Q: The target is a bacterial two-component system response regulator: MSAKEKTILIVDDELEVSELFSEMLTLVGFQVRSSHHYQHAIESINTSPPDGIVLDVMMPETSGLEVLNFVRKHPIYRDIPVVIVSSKGFPVDIDNGVKAGANIYLTKPVSFPDLTRAVQNALQASR

The starting antibody Fv, numbered sequentially along its heavy (H:) and light (L:) chains, is: VH: DVKLVESGGGLVKLGGSLKLSCAASGFTFSKHYMSWVRQTPEKRLELVAVIANVVDAAYYPDTVKGRFTISRDNAQNTLYLQMSSLKSEDTALYYCARKGLVGISGLDYWGQGTTLTVSS VL: DVVMTQTPLSLPVSLGDQASISCRSSQSLEQGEDPPKLHWYLQKPGQSPKLLIYKVSNRASGVPDRFSGSGSGTDFTLKISRVEAEDLGVYFCSQGTFQPYTFGGGTKLEIK

Predicted structure:
């Protein structure tokens, strides 16, 4: 199974978590790019839109949902699949992420098959 | 003390099969991605296979895909490489290599290797 | 696959010299704000490779500070400020940004 033509943007302020997700996704064939601040993520998306986004909503100084809001309001990017990965796992947190437009919500800690399957499923659903 | 000991190499005819083993000790084997890397007679290093810390997630370069299978037994701290349809280009010294944990990256420990020679 | 090109192929030195080894990739190794997964290994005579530098510029455990790595994009450099006898061997760069991981062809550091 290869997804060499697909690029995933990881948005997570924790460098070790970002690298862990990058290792998981590159093993299954994705190309991976990372941003550690929501403004840098927005700039990255504008420069070269990814095929999917893995987004941590628990970033300092702001909510990571601002990246999701930017994507969903944008006339070109609004259908980019977004997988939220968050330590907030209460039902209300999950509902908020989905209502904001996330395709899939995963609670940390995230296993290899959970992350890779979620990203693959989100990409397939968006076509 | 991290230790990786490869075994199972030898002389094999074209088209033959051979299984390599790598015994690991001195670290938590089940937390590390593991790799097989080979060094050709020309001294070039080539990835042969990578396996994640779960048994079903592996990557193969096109040169070996369909012919080689990497596997691991986390209960026995052992990495395996099953090779079939062997070609002369597969002649090499085969290293078992540990991928460092997140933060370090790279192949941070290598065994001493086991030699495969494929004869016509 | 990403091709890793090392220069020079052979680098004769006197002990105490500075040494510099170049590694160039066929495509950018940048991953946004994460460091490129560009690594350096040393294979001493008769030994297996050992990790020397990881993610461009980070020294592996036990590696002396006379070794330094730098670079970005497609161009990377390993420097040794004062070569010692235990530094002799073959140096390989590698990239782990894209599968399959690939290695440079090696640079032999040897005594003039």
């Amino acid at each position: 199974m290869s997804a060499k033509e697909k690029t995933i943007l990881i948005v997570d302020d924790e460098l070790e978590v970002s690298e862990l997700f990058s290792e998981m996704l590159t093993l299954v064939g994705f190309q991976v790019r990372s941003s550690h601040h929501y403004q840098h993520a927005i700039e990255s998306i504008n420069t070269s839109p990814p095929d999917g986004i893995v987004l941590d909503v628990m970033m300092p100084e702001t909510s990571g949902l601002e990246v999701l809001n930017f994507v969903r309001k944008h006339p070109i990017y609004r259908d980019i699949p977004v997988v939220i990965v968050s330590s907030k796992g209460f039902p209300v947190d999950i509902d908020n992420g989905v209502k904001a437009g996330a395709n899939i919500y995963l609670t940390k800690p995230v296993s290899f098959p959970d992350l890779t399957r979620a990203v693959q499923n989100a990409l397939q659903a968006s076509r | 003390d991290v230790k990786l000991v490869e075994s199972g190499g030898g002389l094999v005819k074209l088209g033959g099969s051979l299984k390599l083993s790598c015994a690991a000790s001195g670290f938590t084997f089940s937390k590390h991605y593991m790799s097989w890397v080979r060094q050709t007679p020309e001294k070039r290093l080539e990835l042969v296979a990578v396996i994640a810390n779960v048994v079903d997630a592996a990557y193969y370069p096109d040169t070996v895909k369909g012919r080689f299978t990497i596997s691991r037994d986390n209960a026995q701290n052992t990495l395996y490489l099953q090779m079939s349809s062997l070609k002369s280009e597969d002649t090499a010294l085969y290293y078992c290599a540990r991928k460092g944990l997140v933060g370090i990256s790279g192949l941070d420990y290598w065994g001493q290797g086991t030699t495969l020679t494929v004869s016509s | 696959d990403v091709v890793m090109t090392q220069t020079p192929l052979s680098l004769p030195v006197s002990l105490g010299d500075q040494a510099s080894i170049s590694c160039r990739s066929s495509q950018s190794l940048e991953q946004g704000e994460d460091p490129p997964k560009l690594h350096w290994y040393l294979q001493k005579p008769g030994q297996s490779p050992k990790l020397l530098i990881y993610k461009v510029s980070n020294r592996a455990s036990g590696v002396p500070d006379r070794f330094s790595g730098s670079g970005s994009g497609t161009d990377f450099t390993l420097k040794i400020s004062r070569v010692e006898a235990e530094d002799l061997g073959v140096y390989f760069c590698s990239q782990g940004t894209f599968q399959p991981y690939t290695f440079g062809g090696g640079t032999k550091l040897e005594i003039k």

A: All structures and binding effects here are computed, not measured, and could be wrong.

Q: Indicate whether H:Y33A raises, lowers, or preserves binding to the target.

A: Preserves it, by prediction. In CDR-H1, the tyrosine only grazes the target's E23, M24, L27 and F112, and alanine keeps just a faint contact with L27. The ring seems to contribute little here. The starting design remains the current lead.

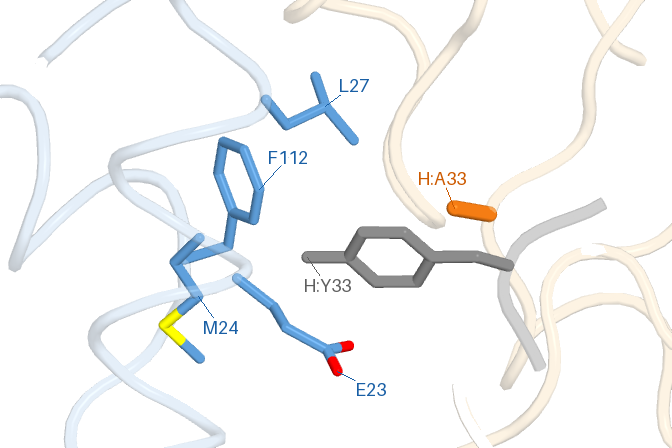
H:Y33A near E23, M24, L27 and F112, with the old side chain gray, the new one orange and target residues blue. Here and below, any dashes link polar atoms that lie close in one sampled model; the text counts only contacts that most of the models share.

Q: Does H:V102F + L:G32L reduce the binder's affinity for the target?

A: Yes, it is predicted to. In CDR-H3, H:V102 rests against the target's helical E16, E19 and L20, whereas phenylalanine just brushes E16. In CDR-L1, leucine adds contact with S34, S35 and S44, but nearby L:D34 loses its hydrogen bond to S18. Either replacement could be responsible, and neither is kept.

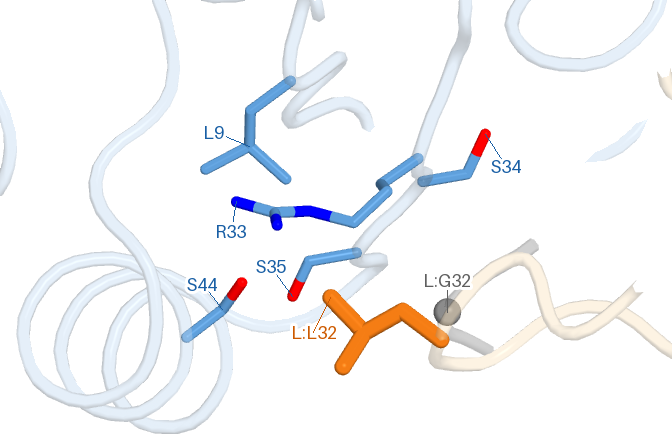
L:G32L with target residues R33, S34, S35 and S44.

Q: I'm thinking about L:D34N. Worth it?

A: Probably, yes. A gain in binding is predicted. Asparagine keeps the aspartate's hydrogen bonds to the target's S18, S34 and H36 and adds contact with L15. In both earlier mutants the aspartate lies near E19, another negative charge, so a neutral amide plausibly relieves repulsion. This becomes the current lead.

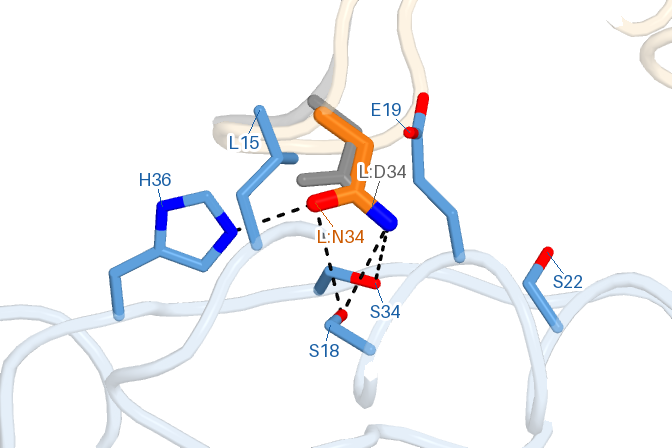
L:D34N among target residues L15, S18, E19, S34 and H36.

Q: Assess whether the H:Y33W + H:V102I mutant is likely to gain or lose affinity.

A: Likely neither; predicted affinity holds. Tryptophan extends the tyrosine's contact with the target's E23 to M24, L27 and F112. Isoleucine keeps L20 but trades E19 and E23 for E16. The extra bulk brings no net benefit, and the current lead stays.

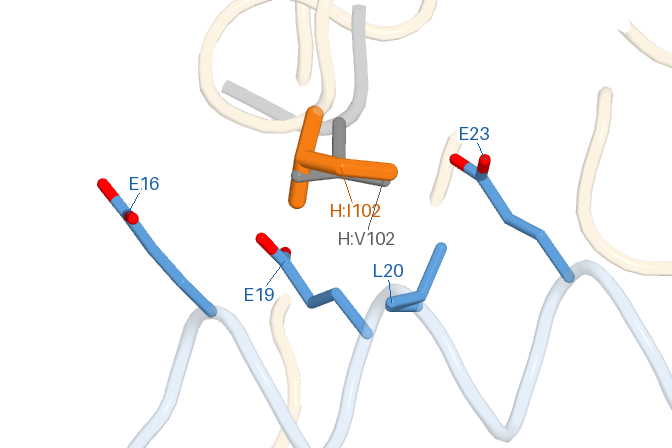
H:V102I beside target residues E16, E19, L20 and E23.

Q: Does L:T97N raise, lower, or preserve binding?

A: It raises predicted binding and is carried forward. Its own contacts don't explain why, since both side chains only skim the target's T26. Elsewhere, H:Y33 gains contact with F112 and L:Q31 gains a backbone hydrogen bond to S34, while the contacts of H:V102 with E19 and L:Q99 with T26 fade. An indirect effect through the shape of CDR-L3 is possible.

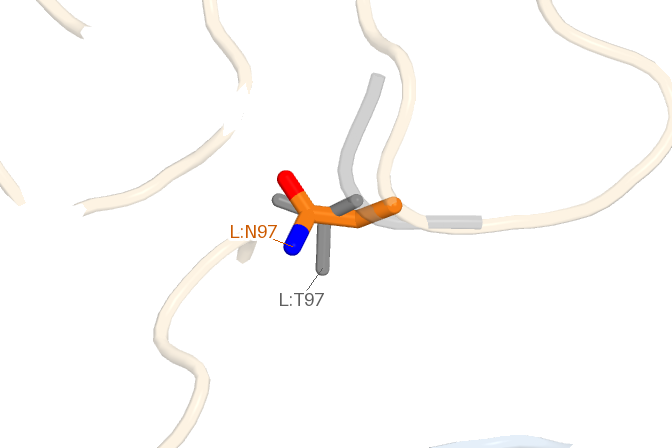
L:T97N, with no target residue close enough to be drawn.

Q: Does L:F98S reduce affinity?

A: No, the prediction leaves it about as is. Phenylalanine lies against the target's Q31, while serine hardly reaches Q31 or T26. The binder's L:Q31 loses its hydrogen bond to S22 but gains one to the V32 backbone. The ring appears dispensable, though the current lead retains it.

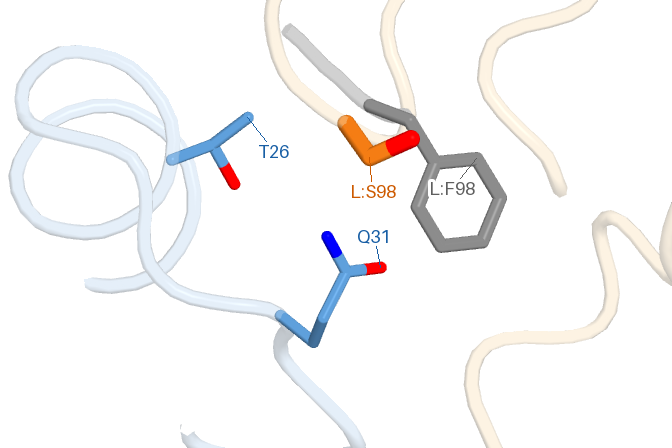
L:F98S near target residues T26 and Q31.

Q: Would L:K37R be worth making?

A: Not for binding; no change is expected. Lysine hydrogen-bonds to the target's S22, and arginine's broader tip reaches T26 as well. Either positive donor seems adequate, so lysine stays.

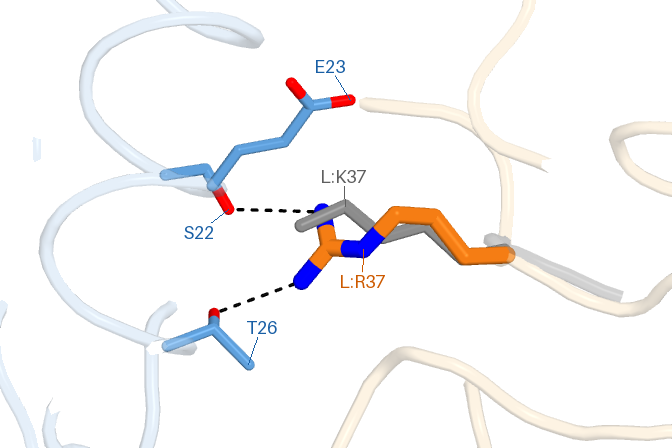
L:K37R with target residues S22, E23 and T26.

Q: Is H:V55E + H:A58G likely to gain or lose affinity?

A: Likely to gain, by prediction, and both CDR-H2 replacements join the current lead. Neither valine nor glutamate at H:55 makes lasting contact with the target, and glycine gives up alanine's slight touch on L27. The contacts don't account for the gain. The loop may settle differently, but neither replacement can be credited alone.

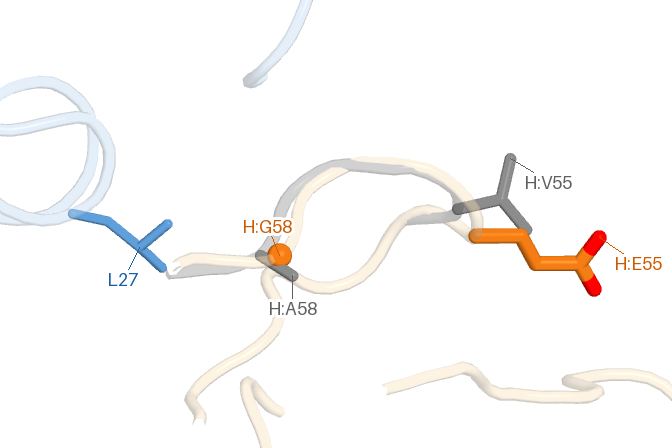
H:V55E + H:A58G, with target residue L27.

Q: Indicate how L:E33D + L:Q99D affects binding.

A: It lowers predicted binding, so the pair is dropped. Aspartate at L:33 retains glutamate's hydrogen bonds to the target's S34, H36 and H40. In the current lead, L:Q99 hydrogen-bonds to the L27 backbone and lies against L27 and G29; aspartate keeps only the G29 contact. Unlike an amide, a carboxylate cannot donate a hydrogen bond to a backbone carbonyl, which makes L:Q99D the likelier cause.

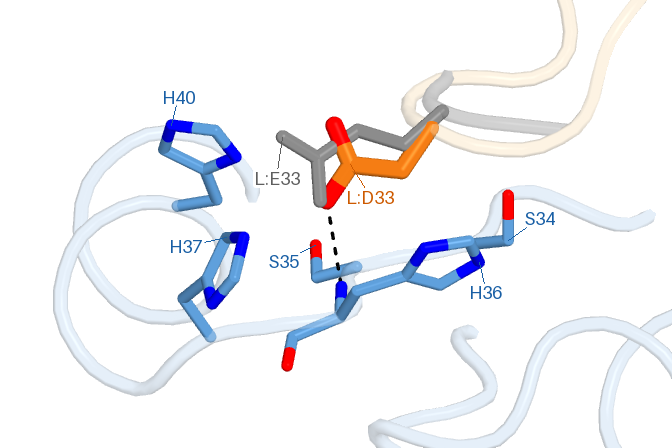
L:E33D beside target residues S34, S35, H36 and H40.

Q: Does L:E33D alone reduce affinity?

A: No, predicted affinity is about the same. The shorter acid preserves the backbone pairing with the target's S34, the hydrogen bonds to H36 and H40, and the contact with S35. That points further to L:Q99D in the previous mutant. The current lead keeps glutamate.

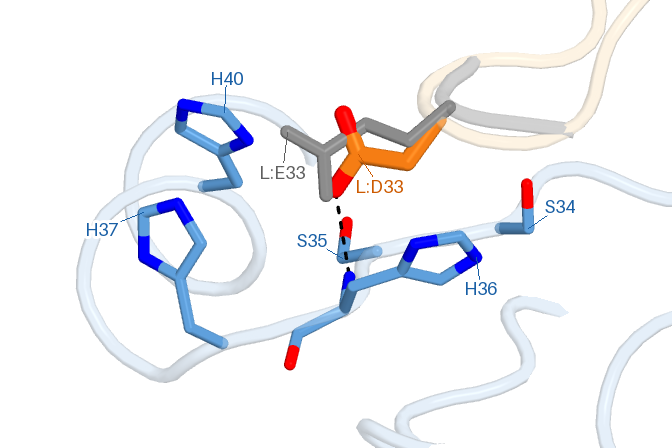
L:E33D with the target's S34 to H37 stretch and H40.

Q: What about L:F98S + L:Q99E? Worth it?

A: Probably not; binding is predicted to fall. Serine replaces the ring's contact with the target's Q31 by a hydrogen bond. Glutamate loses glutamine's bond to the L27 backbone and only grazes E5, T26, L27 and G29. Since L:F98S was neutral in an earlier lead, the acid at L:99 is again the suspect, this time with no change in length. Neither is kept.

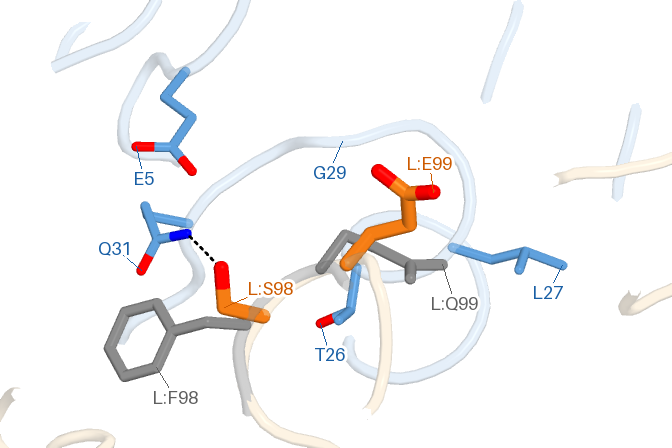
L:F98S + L:Q99E near target residues E5, T26, L27, G29 and Q31.

Q: Assess whether H:Y33R + L:E33D is likely to gain or lose affinity.

A: Likely to lose, in the model, so the current lead stands. Arginine turns tyrosine's contact with the target's E23 into a salt bridge and still meets L27. L:D33 keeps its contacts and was neutral alone, which implicates arginine. H:K99 already pairs with E23, so another positive charge there may cost more than it returns.

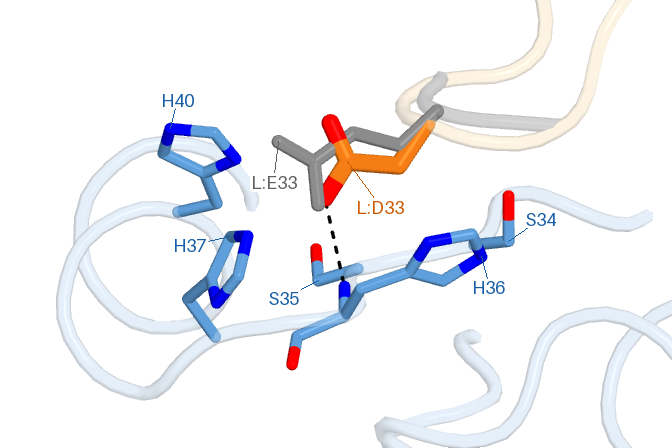
L:E33D alongside target residues S34, S35, H36 and H40.

Q: Does H:Y33R + L:F98N raise, lower, or preserve binding?

A: Lowers it, by prediction, and it is set aside. Arginine again bridges to the target's E23, now without the L27 contact, and asparagine has only glancing contact with T26 and Q31 where phenylalanine rested on Q31. In both arginine mutants, L:K55 also loses some contact with E19. The shared replacement is the likelier cause, though L:F98N may contribute.

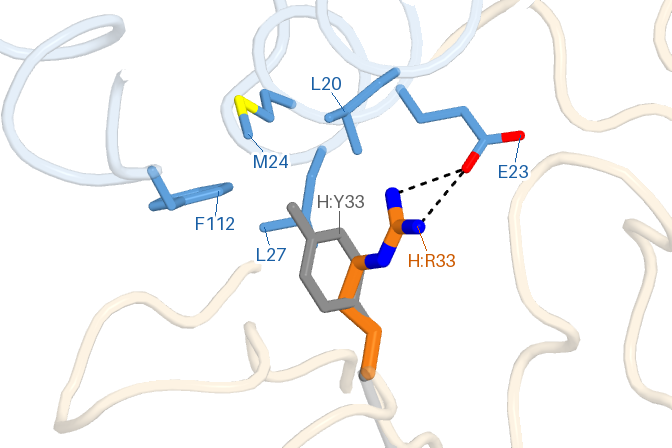
H:Y33R among target residues E23, M24, L27 and F112.

Q: Does H:Y59F reduce affinity?

A: No, it is expected to leave it as is. In the current lead this tyrosine just skirts the target's L27 and V28, and phenylalanine skirts only L27. The hydroxyl appears to add little, and the replacement is not adopted.

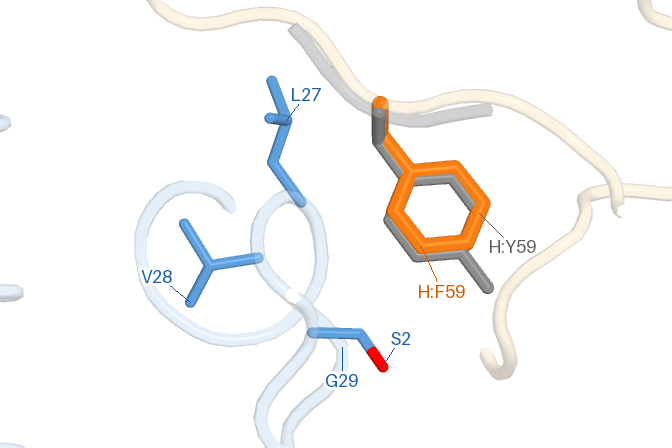
H:Y59F near target residues L27 and V28.

Q: I'm considering L:E33T. Worth it?

A: Probably not; weaker binding is predicted, so glutamate stays. Threonine keeps the backbone pairing with the target's S34 and hydrogen-bonds to S34 and H36, but loses the bond to H40. L:Q31 also loses its bond to S22. Both acids bond to H40, suggesting that this site prefers a carboxylate to a short, branched alcohol.

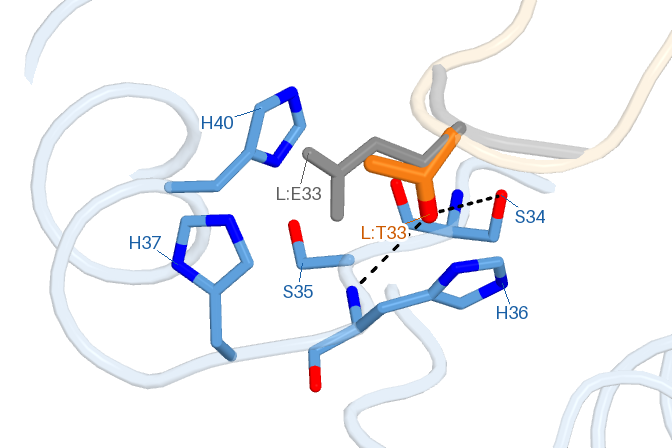
L:E33T with target residues S34, S35, H36 and H40.

Q: Is H:A52S likely to gain or lose affinity?

A: Likely neither; modelled affinity holds. Alanine and serine both sit against the target's F112, and the hydroxyl finds no hydrogen bond on the target. Either small residue seems to fit, and alanine remains.

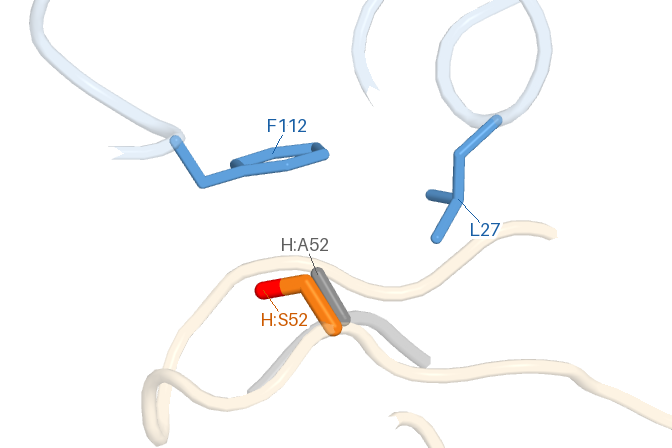
H:A52S beside target residues L27 and F112.

Q: Which design comes out best overall?

A: The one carrying H:V55E + H:A58G + L:D34N + L:T97N, which is predicted to bind far better than the start, with a confidently modelled interface. Its sequence is: VH: DVKLVESGGGLVKLGGSLKLSCAASGFTFSKHYMSWVRQTPEKRLELVAVIANVEDAGYYPDTVKGRFTISRDNAQNTLYLQMSSLKSEDTALYYCARKGLVGISGLDYWGQGTTLTVSS VL: DVVMTQTPLSLPVSLGDQASISCRSSQSLEQGENPPKLHWYLQKPGQSPKLLIYKVSNRASGVPDRFSGSGSGTDFTLKISRVEAEDLGVYFCSQGNFQPYTFGGGTKLEIK

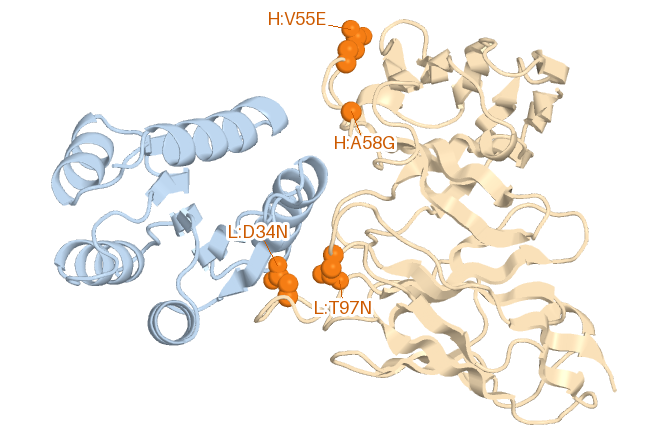
The whole final complex, with the target pale blue, the binder pale orange and side chains that differ from the start as orange spheres.

Q: What does this target want from a binder?

A: The predictions favor a polar CDR-L1 along the target's S34 strand. L:Q31 and L:E33 pair with its backbone, an acid at L:33 bonds to H40, and neutral L:N34 bonds to S18, S34 and H36. Lysine or arginine at L:37 serves S22.

On the acidic helix, L:K55 and H:K99 form salt bridges with E19 and E23, while aliphatic H:V102 covers E16 and L20. H:V50, H:A52, H:V54 and H:A57 supply small nonpolar side chains for L27, F112 and P113, although these positions are mostly untested. In CDR-L3, glutamine at L:99 is favored, apparently for its bond to the L27 backbone. L:N97 and the H:E55 and H:G58 pair also improve predicted binding, for reasons the contacts leave open.

The predictions argue against aspartate at L:34, threonine at L:33 and the H:V102F + L:G32L combination. Acids at L:99 and arginine at H:33 also look unfavorable, though both appear only alongside other replacements. An added contact, even a salt bridge, does not by itself mean stronger predicted binding.